# Changing a minibinder against Immunity protein 53

The target is Immunity protein 53 from Leptospira.

Target sequence: MKQEDIFNWLIQWYSNQCDGIWERENQINIYTVSNPGWTFKVGLKSTELENYEIESDLFETEETDWYFYFIRDSVYKASGDTSKLPILVEAFRSIWENKEFVFSSESETMFSWLMKWYESQCDGDWEHEYGIDINTKQDRGWQVKIEVNFTELDGVAIDHSLIQKGAGDWYSFSLKDGKFLAEGDPKKLRTILEKFKEIWMTYVDPEPRKN

Starting binder sequence: GKLTKETQEQMARFVYIFGKRIFKDPDLYKRIVKEIKDNPNFSVDDLRDLLDEADDLSDDDYDLFVEAFEVVANR

This is the structural model for those sequences.
């Protein structure tokens, strides 16, 4: 049976929490850390888990194979190496649904390409200065920043573009000064990530090179 | 409280691996590893004091070290 994309679950969860109050007090944030790796945060104020507390163990099996998570002060926060972002979200789902957490690293997600891209930029220097920052907005929707300084996309400029099919069906992006900056309505996270991939493939690597 | 030998080794290994990737200057993370291994009373405050010497460490990375230590030490 095909595993559902965990980020589709997260987007639906986010939509279910948006009631005019939760999204103004809380944020979902996904960002990179210099180790390298990912951190995933979810605000829990005014939810069923507001007063809940938990700490995982530090799960570490190899030098670059680690993650941990906790709930403290009405925030779920989880961190892990470059391959762990789906697991950080899966652990949150397991806690939210009060179900056994079972790790699986084999499913493709809307983040799969970006995670490989990010890992490919990490060379011991780049990840200390640059990275990825994704968050939700108080008036709903997503903001995405991807820094491309000192990558093959650095120096490429794309003027701000708004793609709007209706009042609640929109996203925008720009590429300037070493930053891809994008925003969109609550359903546009996949679209934004795919747009960044499209830009990269167009300007840097349109096809795999022969040996 | 006192750390077990197993906790000291786990945290020292994590700091060694993590610091090797984050700090370009090996002196700091190697000193933290030594301090953890040599002191079963090593505390999160001791860790914070050592991390504060790394002027270029981002808040997010600082928090990551502290949070990892707390998860391991509170077991």
């Amino acid at each position: 049976m095909k595993q559902e994309d965990i980020f589709n679950w997260l987007i639906q969860w986010y939509s279910n929490q948006c009631d005019g109050i939760w999204e103004r007090e809380n944020q979902i944030n996904i960002y990179t850390v210099s180790n390298p790796g990912w951190t995933f945060k979810v605000g829990l104020k005014s939810t069923e888990l507001e007063n809940y507390e938990i700490e995982s163990d530090l799960f570490e099996t190899e030098e670059t194979d680690w993650y941990f998570y906790f709930i403290r002060d009405s925030v779920y926060k989880a961190s892990g190496d470059t391959s762990k972002l789906p697991i950080l979200v899966e652990a949150f789902r397991s806690i939210w649904e009060n179900k056994e957490f079972v790790f699986s690293s084999e499913s493709e997600t809307m983040f799969s390409w970006l995670m490989k891209w990010y890992e490919s930029q990490c060379d011991g220097d780049w990840e200390h200065e640059y990275g990825i920052d994704i968050n939700t907005k108080q008036d709903r929707g997503w903001q995405v920043k991807i820094e491309v300084n000192f990558t093959e996309l650095d120096g490429v400029a794309i003027d701000h573009s708004l793609i709007q099919k209706g009042a609640g069906d929109w996203y925008s992006f720009s590429l300037k000064d070493g930053k891809f900056l994008a925003e969109g309505d609550p359903k546009k996270l996949r679209t934004i990530l795919e747009k960044f991939k499209e830009i990269w493939m167009t300007y840097v690597d349109p096809e795999p090179r022969k040996n | 409280g006192k750390l077990t030998k197993e906790t000291q080794e786990q945290m020292a290994r994590f700091v060694y691996i993590f610091g090797k990737r984050i700090f370009k200057d090996p002196d700091l993370y190697k000193r933290i590893v030594k301090e953890i291994k040599d002191n079963p009373n090593f505390s999160v405050d001791d860790l914070r004091d050592l991390l504060d010497e790394a002027d270029d460490l981002s808040d997010d990375d600082y928090d990551l070290f502290v949070e990892a230590f707390e998860v391991v030490a509170n077991r």

All structures and shifts in binding described here are predicted by a computational model, not measured.

## E67->D

Problem: Binder E67, in helix 4, rests against target F68, F70 and K77 and forms a salt bridge with that lysine. After E67->D, how well does the design bind?

Solution: Probably better than before. D67 keeps the same contacts, so they do not explain the gain, though the shorter acid may fit more snugly. This becomes the working design.

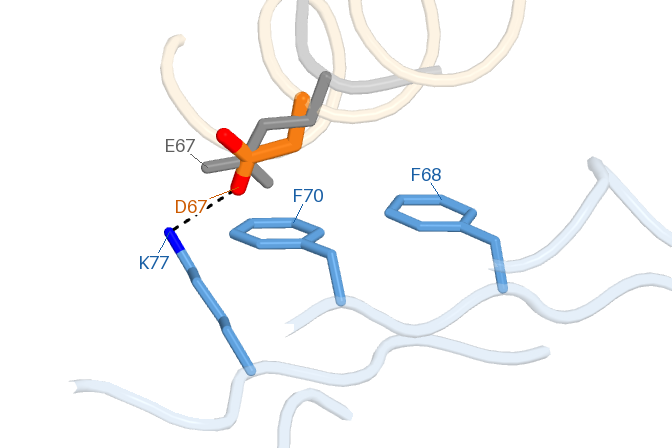
E67->D beside target F68, F70 and K77, with the old side chain gray, the new one orange and target residues blue. Here and below, any dashes link polar atoms that lie close in one sampled model; the text follows the consensus of the predictions, so the two can differ.

## K20->R

Problem: Binder K20, in helix 1, forms a salt bridge with target E63. Would K20->R hurt binding?

Solution: No, the model expects no real effect. Arginine makes the same bridge, suggesting that either positive side chain serves. The working design keeps K20.

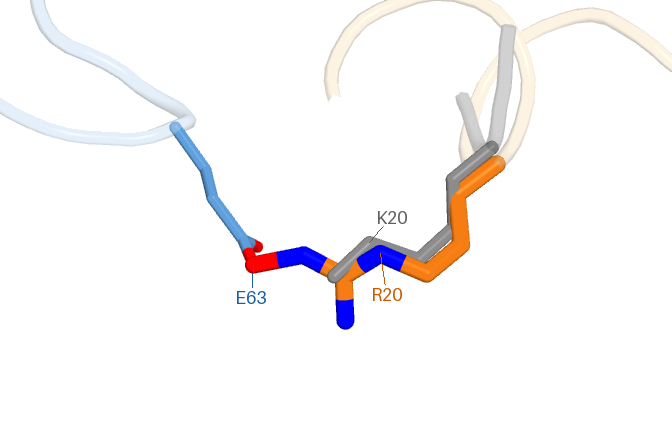
K20->R beside target E63.

## D67->N

Problem: Binder D67 touches target F68 and F70 and pairs with K77. Is it true that D67->N would leave binding unaffected?

Solution: No, predicted binding drops. Asparagine still meets both rings but loses K77. Since its size is nearly the same, the missing charge is the likely cause. D67 stays.

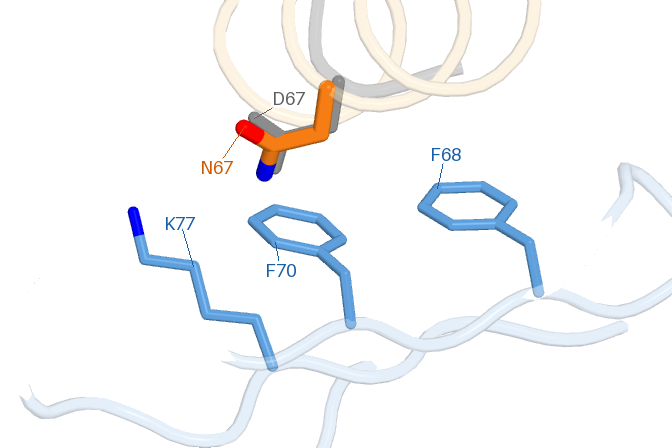
D67->N with target F68, F70 and K77.

## F18->Q

Problem: Binder F18, in helix 1, lies against target W66. In which direction, if any, does F18->Q move binding?

Solution: Upward: predicted binding improves. Q18 still touches target W66 and adds hydrogen bonds to N35 and the backbone of E63. An amide seems to suit this polar rim, whose partners a phenyl ring cannot satisfy. Q18 joins the working design.

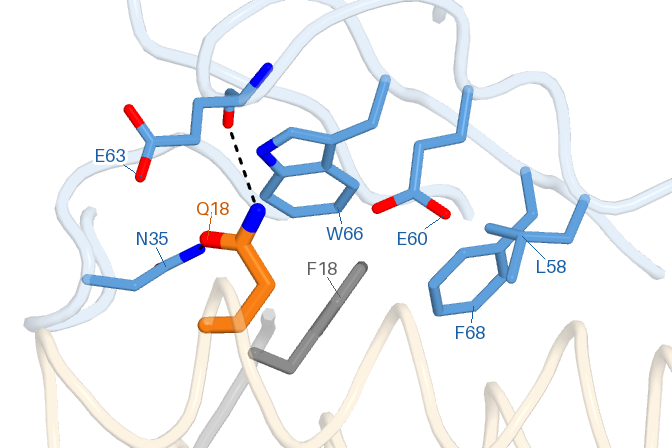
F18->Q among target residues including N35, E63 and W66.

## I22->F

Problem: Binder I22, in helix 1, touches target N35. How does binding shift, if at all, with I22->F?

Solution: It shifts downward in the model. The ring reaches target S34 as well as N35, but binder R21 loses its contact with N35. The extra bulk may crowd its neighbor off this loop. I22 stays.

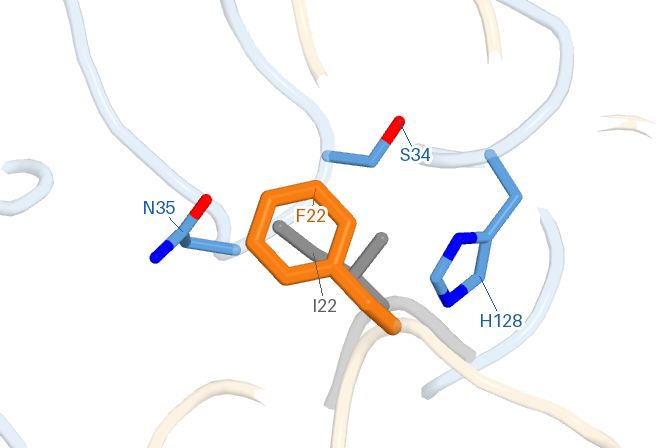
I22->F near target S34, N35 and H128.

## V71->K

Problem: Binder V71, in helix 4, sits against target F68 and F70. After V71->K, how well does the design bind?

Solution: Far less well, the model predicts. K71 forms a salt bridge with target E55, hydrogen-bonds to the S56 backbone and touches L58 and F68, but leaves F70 and approaches positive R72. Binder Q10 and F14 also lose contacts. Repulsion and disturbed packing probably outweigh the new bonds. V71 stays.

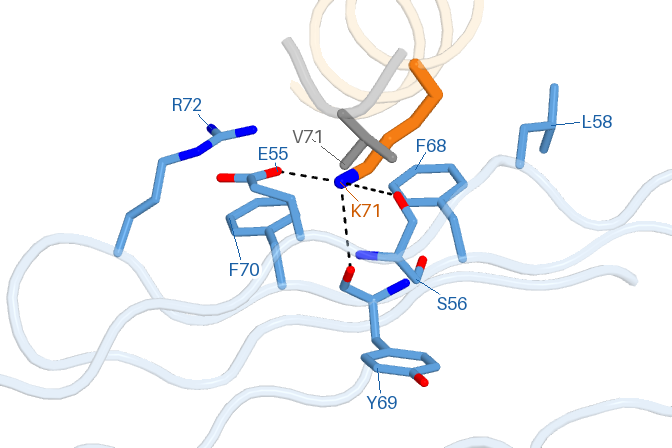
V71->K among target residues including E55, F68, F70 and R72.

## Q18->M

Problem: Binder Q18 touches target W66 and hydrogen-bonds to N35 and the E63 backbone. Would Q18->M hurt binding?

Solution: Yes, it is predicted to hurt. Methionine rests against target N35 and W66 but makes neither hydrogen bond, suggesting that glutamine's polar tip matters beyond filling space. Q18 stays.

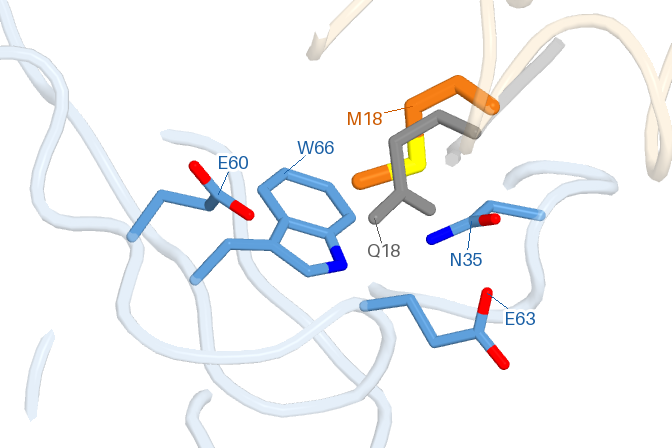
Q18->M with target N35, E60, E63 and W66.

## F14->W

Problem: Binder F14, in helix 1, nestles against target L58 and W66. Is it true that F14->W would leave binding unaffected?

Solution: Yes, predicted binding is essentially unaffected. Tryptophan keeps both partners while some contacts elsewhere rearrange. Either aromatic side chain appears able to cover this hydrophobic patch. The working design keeps F14.

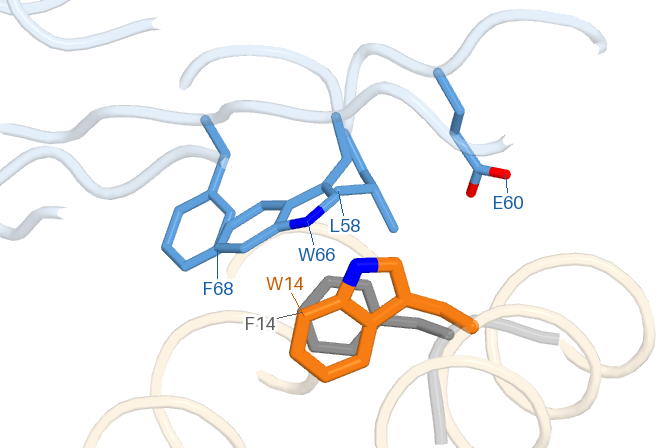
F14->W beside target L58, E60, W66 and F68.

## A68->W

Problem: Binder A68, in helix 4, touches target F68. Which way, if any, does binding move with A68->W?

Solution: Downward: computed binding deteriorates sharply. Tryptophan touches target L58 as well as F68, while binder Q10 loses its hydrogen bond to the L58 backbone. The large ring probably keeps the helices from seating properly. A68 stays.

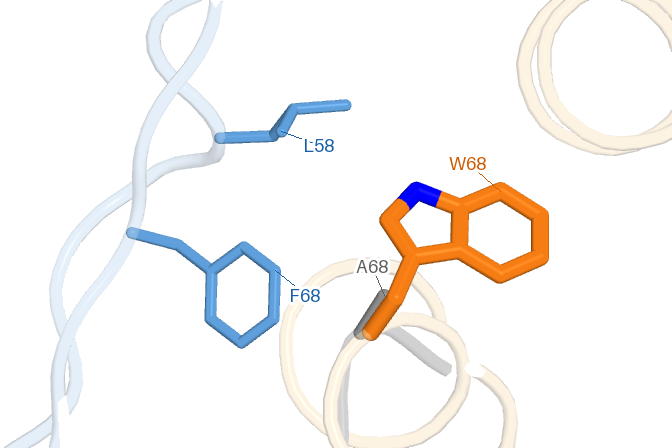
A68->W beside target L58 and F68.

## F14->E

Problem: Binder F14 covers target L58 and W66. How does binding shift, if at all, with F14->E?

Solution: The prediction shifts steeply downward. Glutamate keeps target L58, loses W66 and sits near negative E60. Binder Q10 and Q18 also lose hydrogen bonds to the target backbone. Lost aromatic packing and charge repulsion likely both contribute. F14 stays.

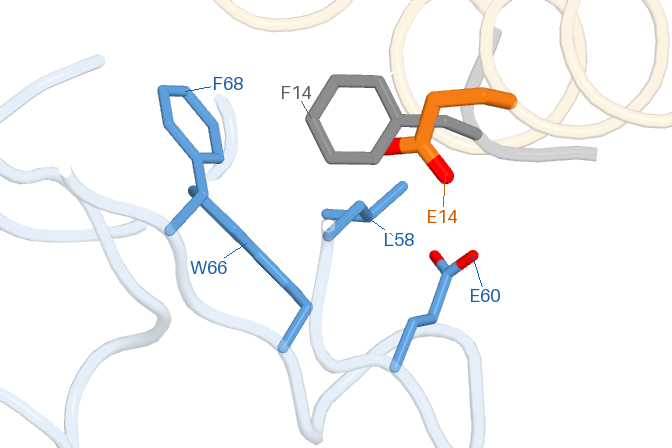
F14->E with target L58, E60, W66 and F68.

## D67->T

Problem: Binder D67 lies against target F68 and F70 and bridges to K77. After D67->T, how well does the design bind?

Solution: Much less well, according to the model. Threonine touches all three but forms no salt bridge, and new contacts elsewhere do not compensate. This again points to charge, though the contacts do not explain why the loss exceeds asparagine's. D67 stays.

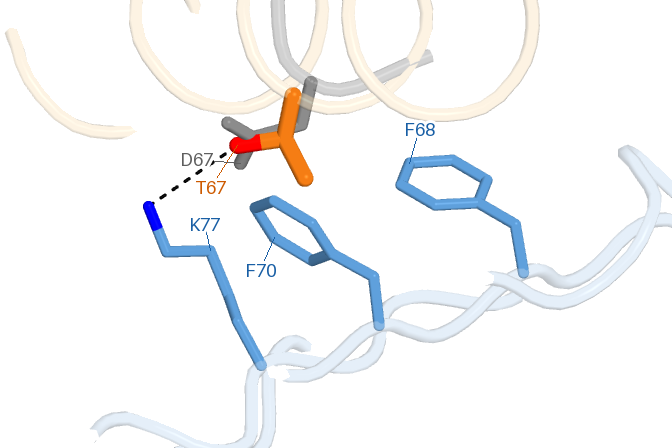
D67->T beside target F68, F70 and K77.

## F14->D

Problem: The ring of binder F14 contacts target L58 and W66. Would F14->D hurt how the binder sticks?

Solution: Yes, it is expected to hurt. Aspartate touches target L58 and E60 but loses W66. As with glutamate, trading a hydrophobic ring for an acid beside another acid is the likely cost. F14 stays.

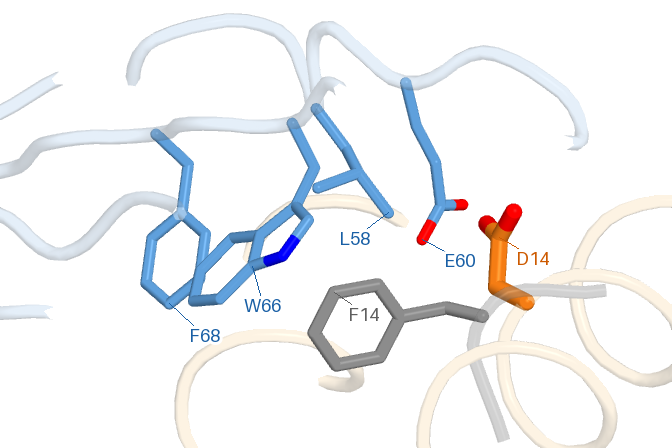
F14->D near target L58, E60, W66 and F68.

## D60->R

Problem: Binder D60, in helix 4, leans on target Y31. Is it true that D60->R would leave binding unaffected?

Solution: No, predicted binding rises. Arginine keeps target Y31 and adds a salt bridge with D133. Its length and positive charge probably let it use an acidic partner that aspartate cannot. R60 joins the working design.

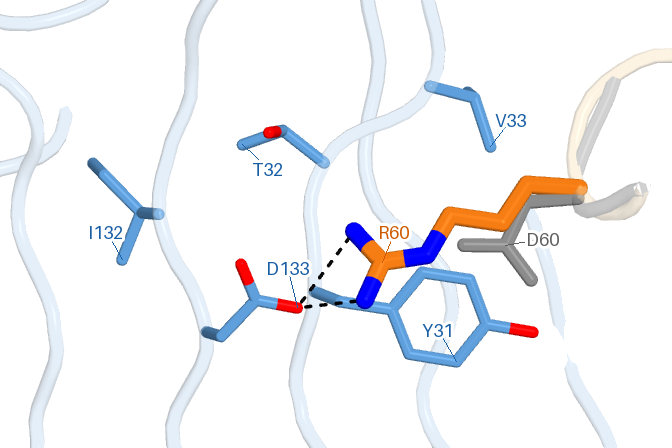
D60->R among target residues including Y31 and D133.

## Q18->Y

Problem: Binder Q18 hydrogen-bonds to target N35 and the E63 backbone while touching W66. In which direction, if any, does Q18->Y move binding?

Solution: Downward: modelled binding deteriorates greatly. Tyrosine hydrogen-bonds to target W66 and the E63 backbone, but only rests against N35. Binder V71 also loses target F70. The missing N35 bond, shared with phenylalanine and methionine here, may combine with excess bulk. Q18 stays.

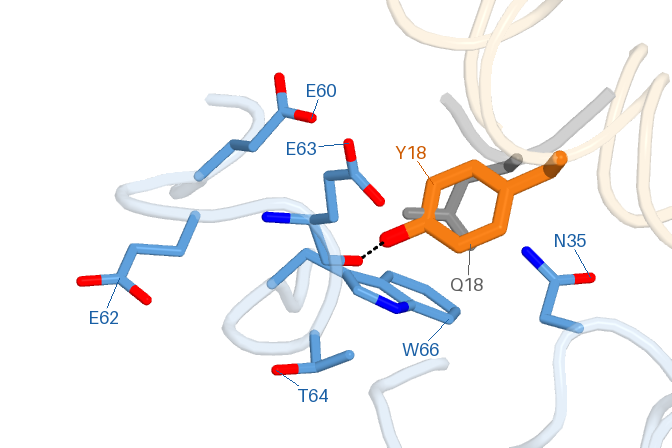
Q18->Y among target residues including N35, E63 and W66.

## D63->Q

Problem: Binder D63, in helix 4, only grazes target K77. How does binding shift, if at all, with D63->Q?

Solution: It shows no real shift in the model. Glutamine likewise just brushes the lysine, so this position seems to contribute little. The working design keeps D63.

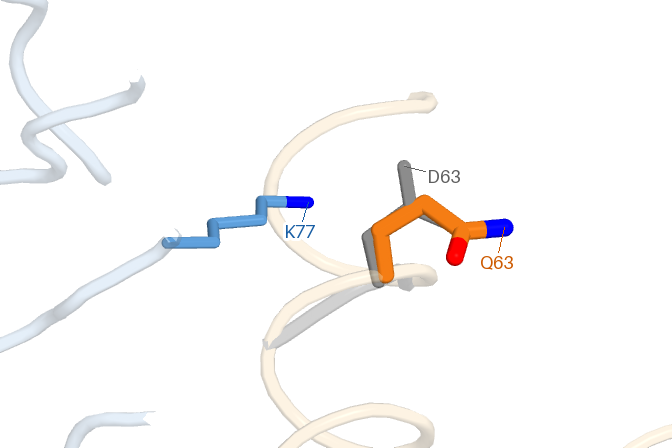
D63->Q near target K77.

## R60->K

Problem: Binder R60 touches target Y31 and forms a salt bridge with D133. After R60->K, how well does the design bind?

Solution: Probably about as well as before. Lysine preserves both interactions, suggesting that a long, positive side chain is enough. R60 stays.

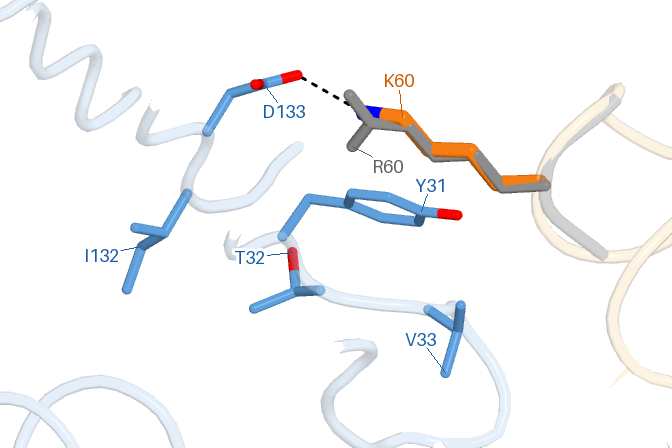
R60->K among target residues including Y31 and D133.

## E67->D + F18->Q + D60->R

The best design overall carries these three changes and is predicted to bind far better than the start, with a confidently modelled interface.

Final binder sequence: GKLTKETQEQMARFVYIQGKRIFKDPDLYKRIVKEIKDNPNFSVDDLRDLLDEADDLSDRDYDLFVDAFEVVANR

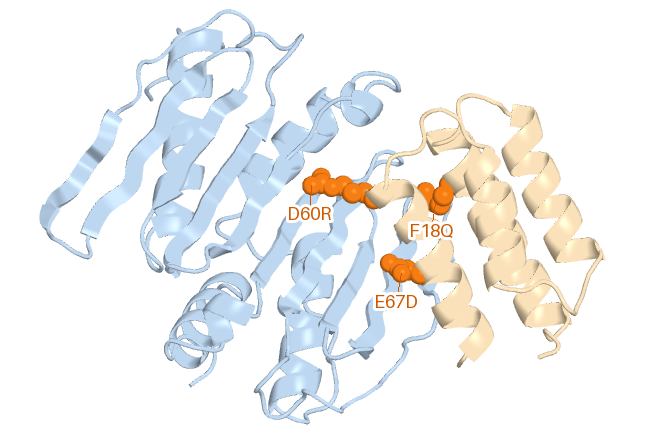
The final complex, with the target pale blue, the binder pale orange and the side chains from E67->D + F18->Q + D60->R as orange spheres.

## What does this target want from a binder?

The predictions favor a hydrophobic center, where binder helices 1 and 4 cover target L58, W66, F68 and F70. On the binder, that means an aromatic residue at 14, a small one at 68 and a nonpolar one at 71. Binder L64 and V72 complete this patch but are not varied.

Around it, they favor matched polar partners: glutamine at binder 18 for target N35 and the E63 backbone, aspartate at binder 67 for target K77, and arginine or lysine at binder 60 for target D133. Binder Q10, R21, D61 and R75 supply further polar links whose importance is untested.

The binder changes to avoid, by these predictions, are acids at 14, aromatic residues or methionine at 18, large rings at 22 or 68, loss of the negative charge at 67, and lysine at 71, even when they bring new contacts.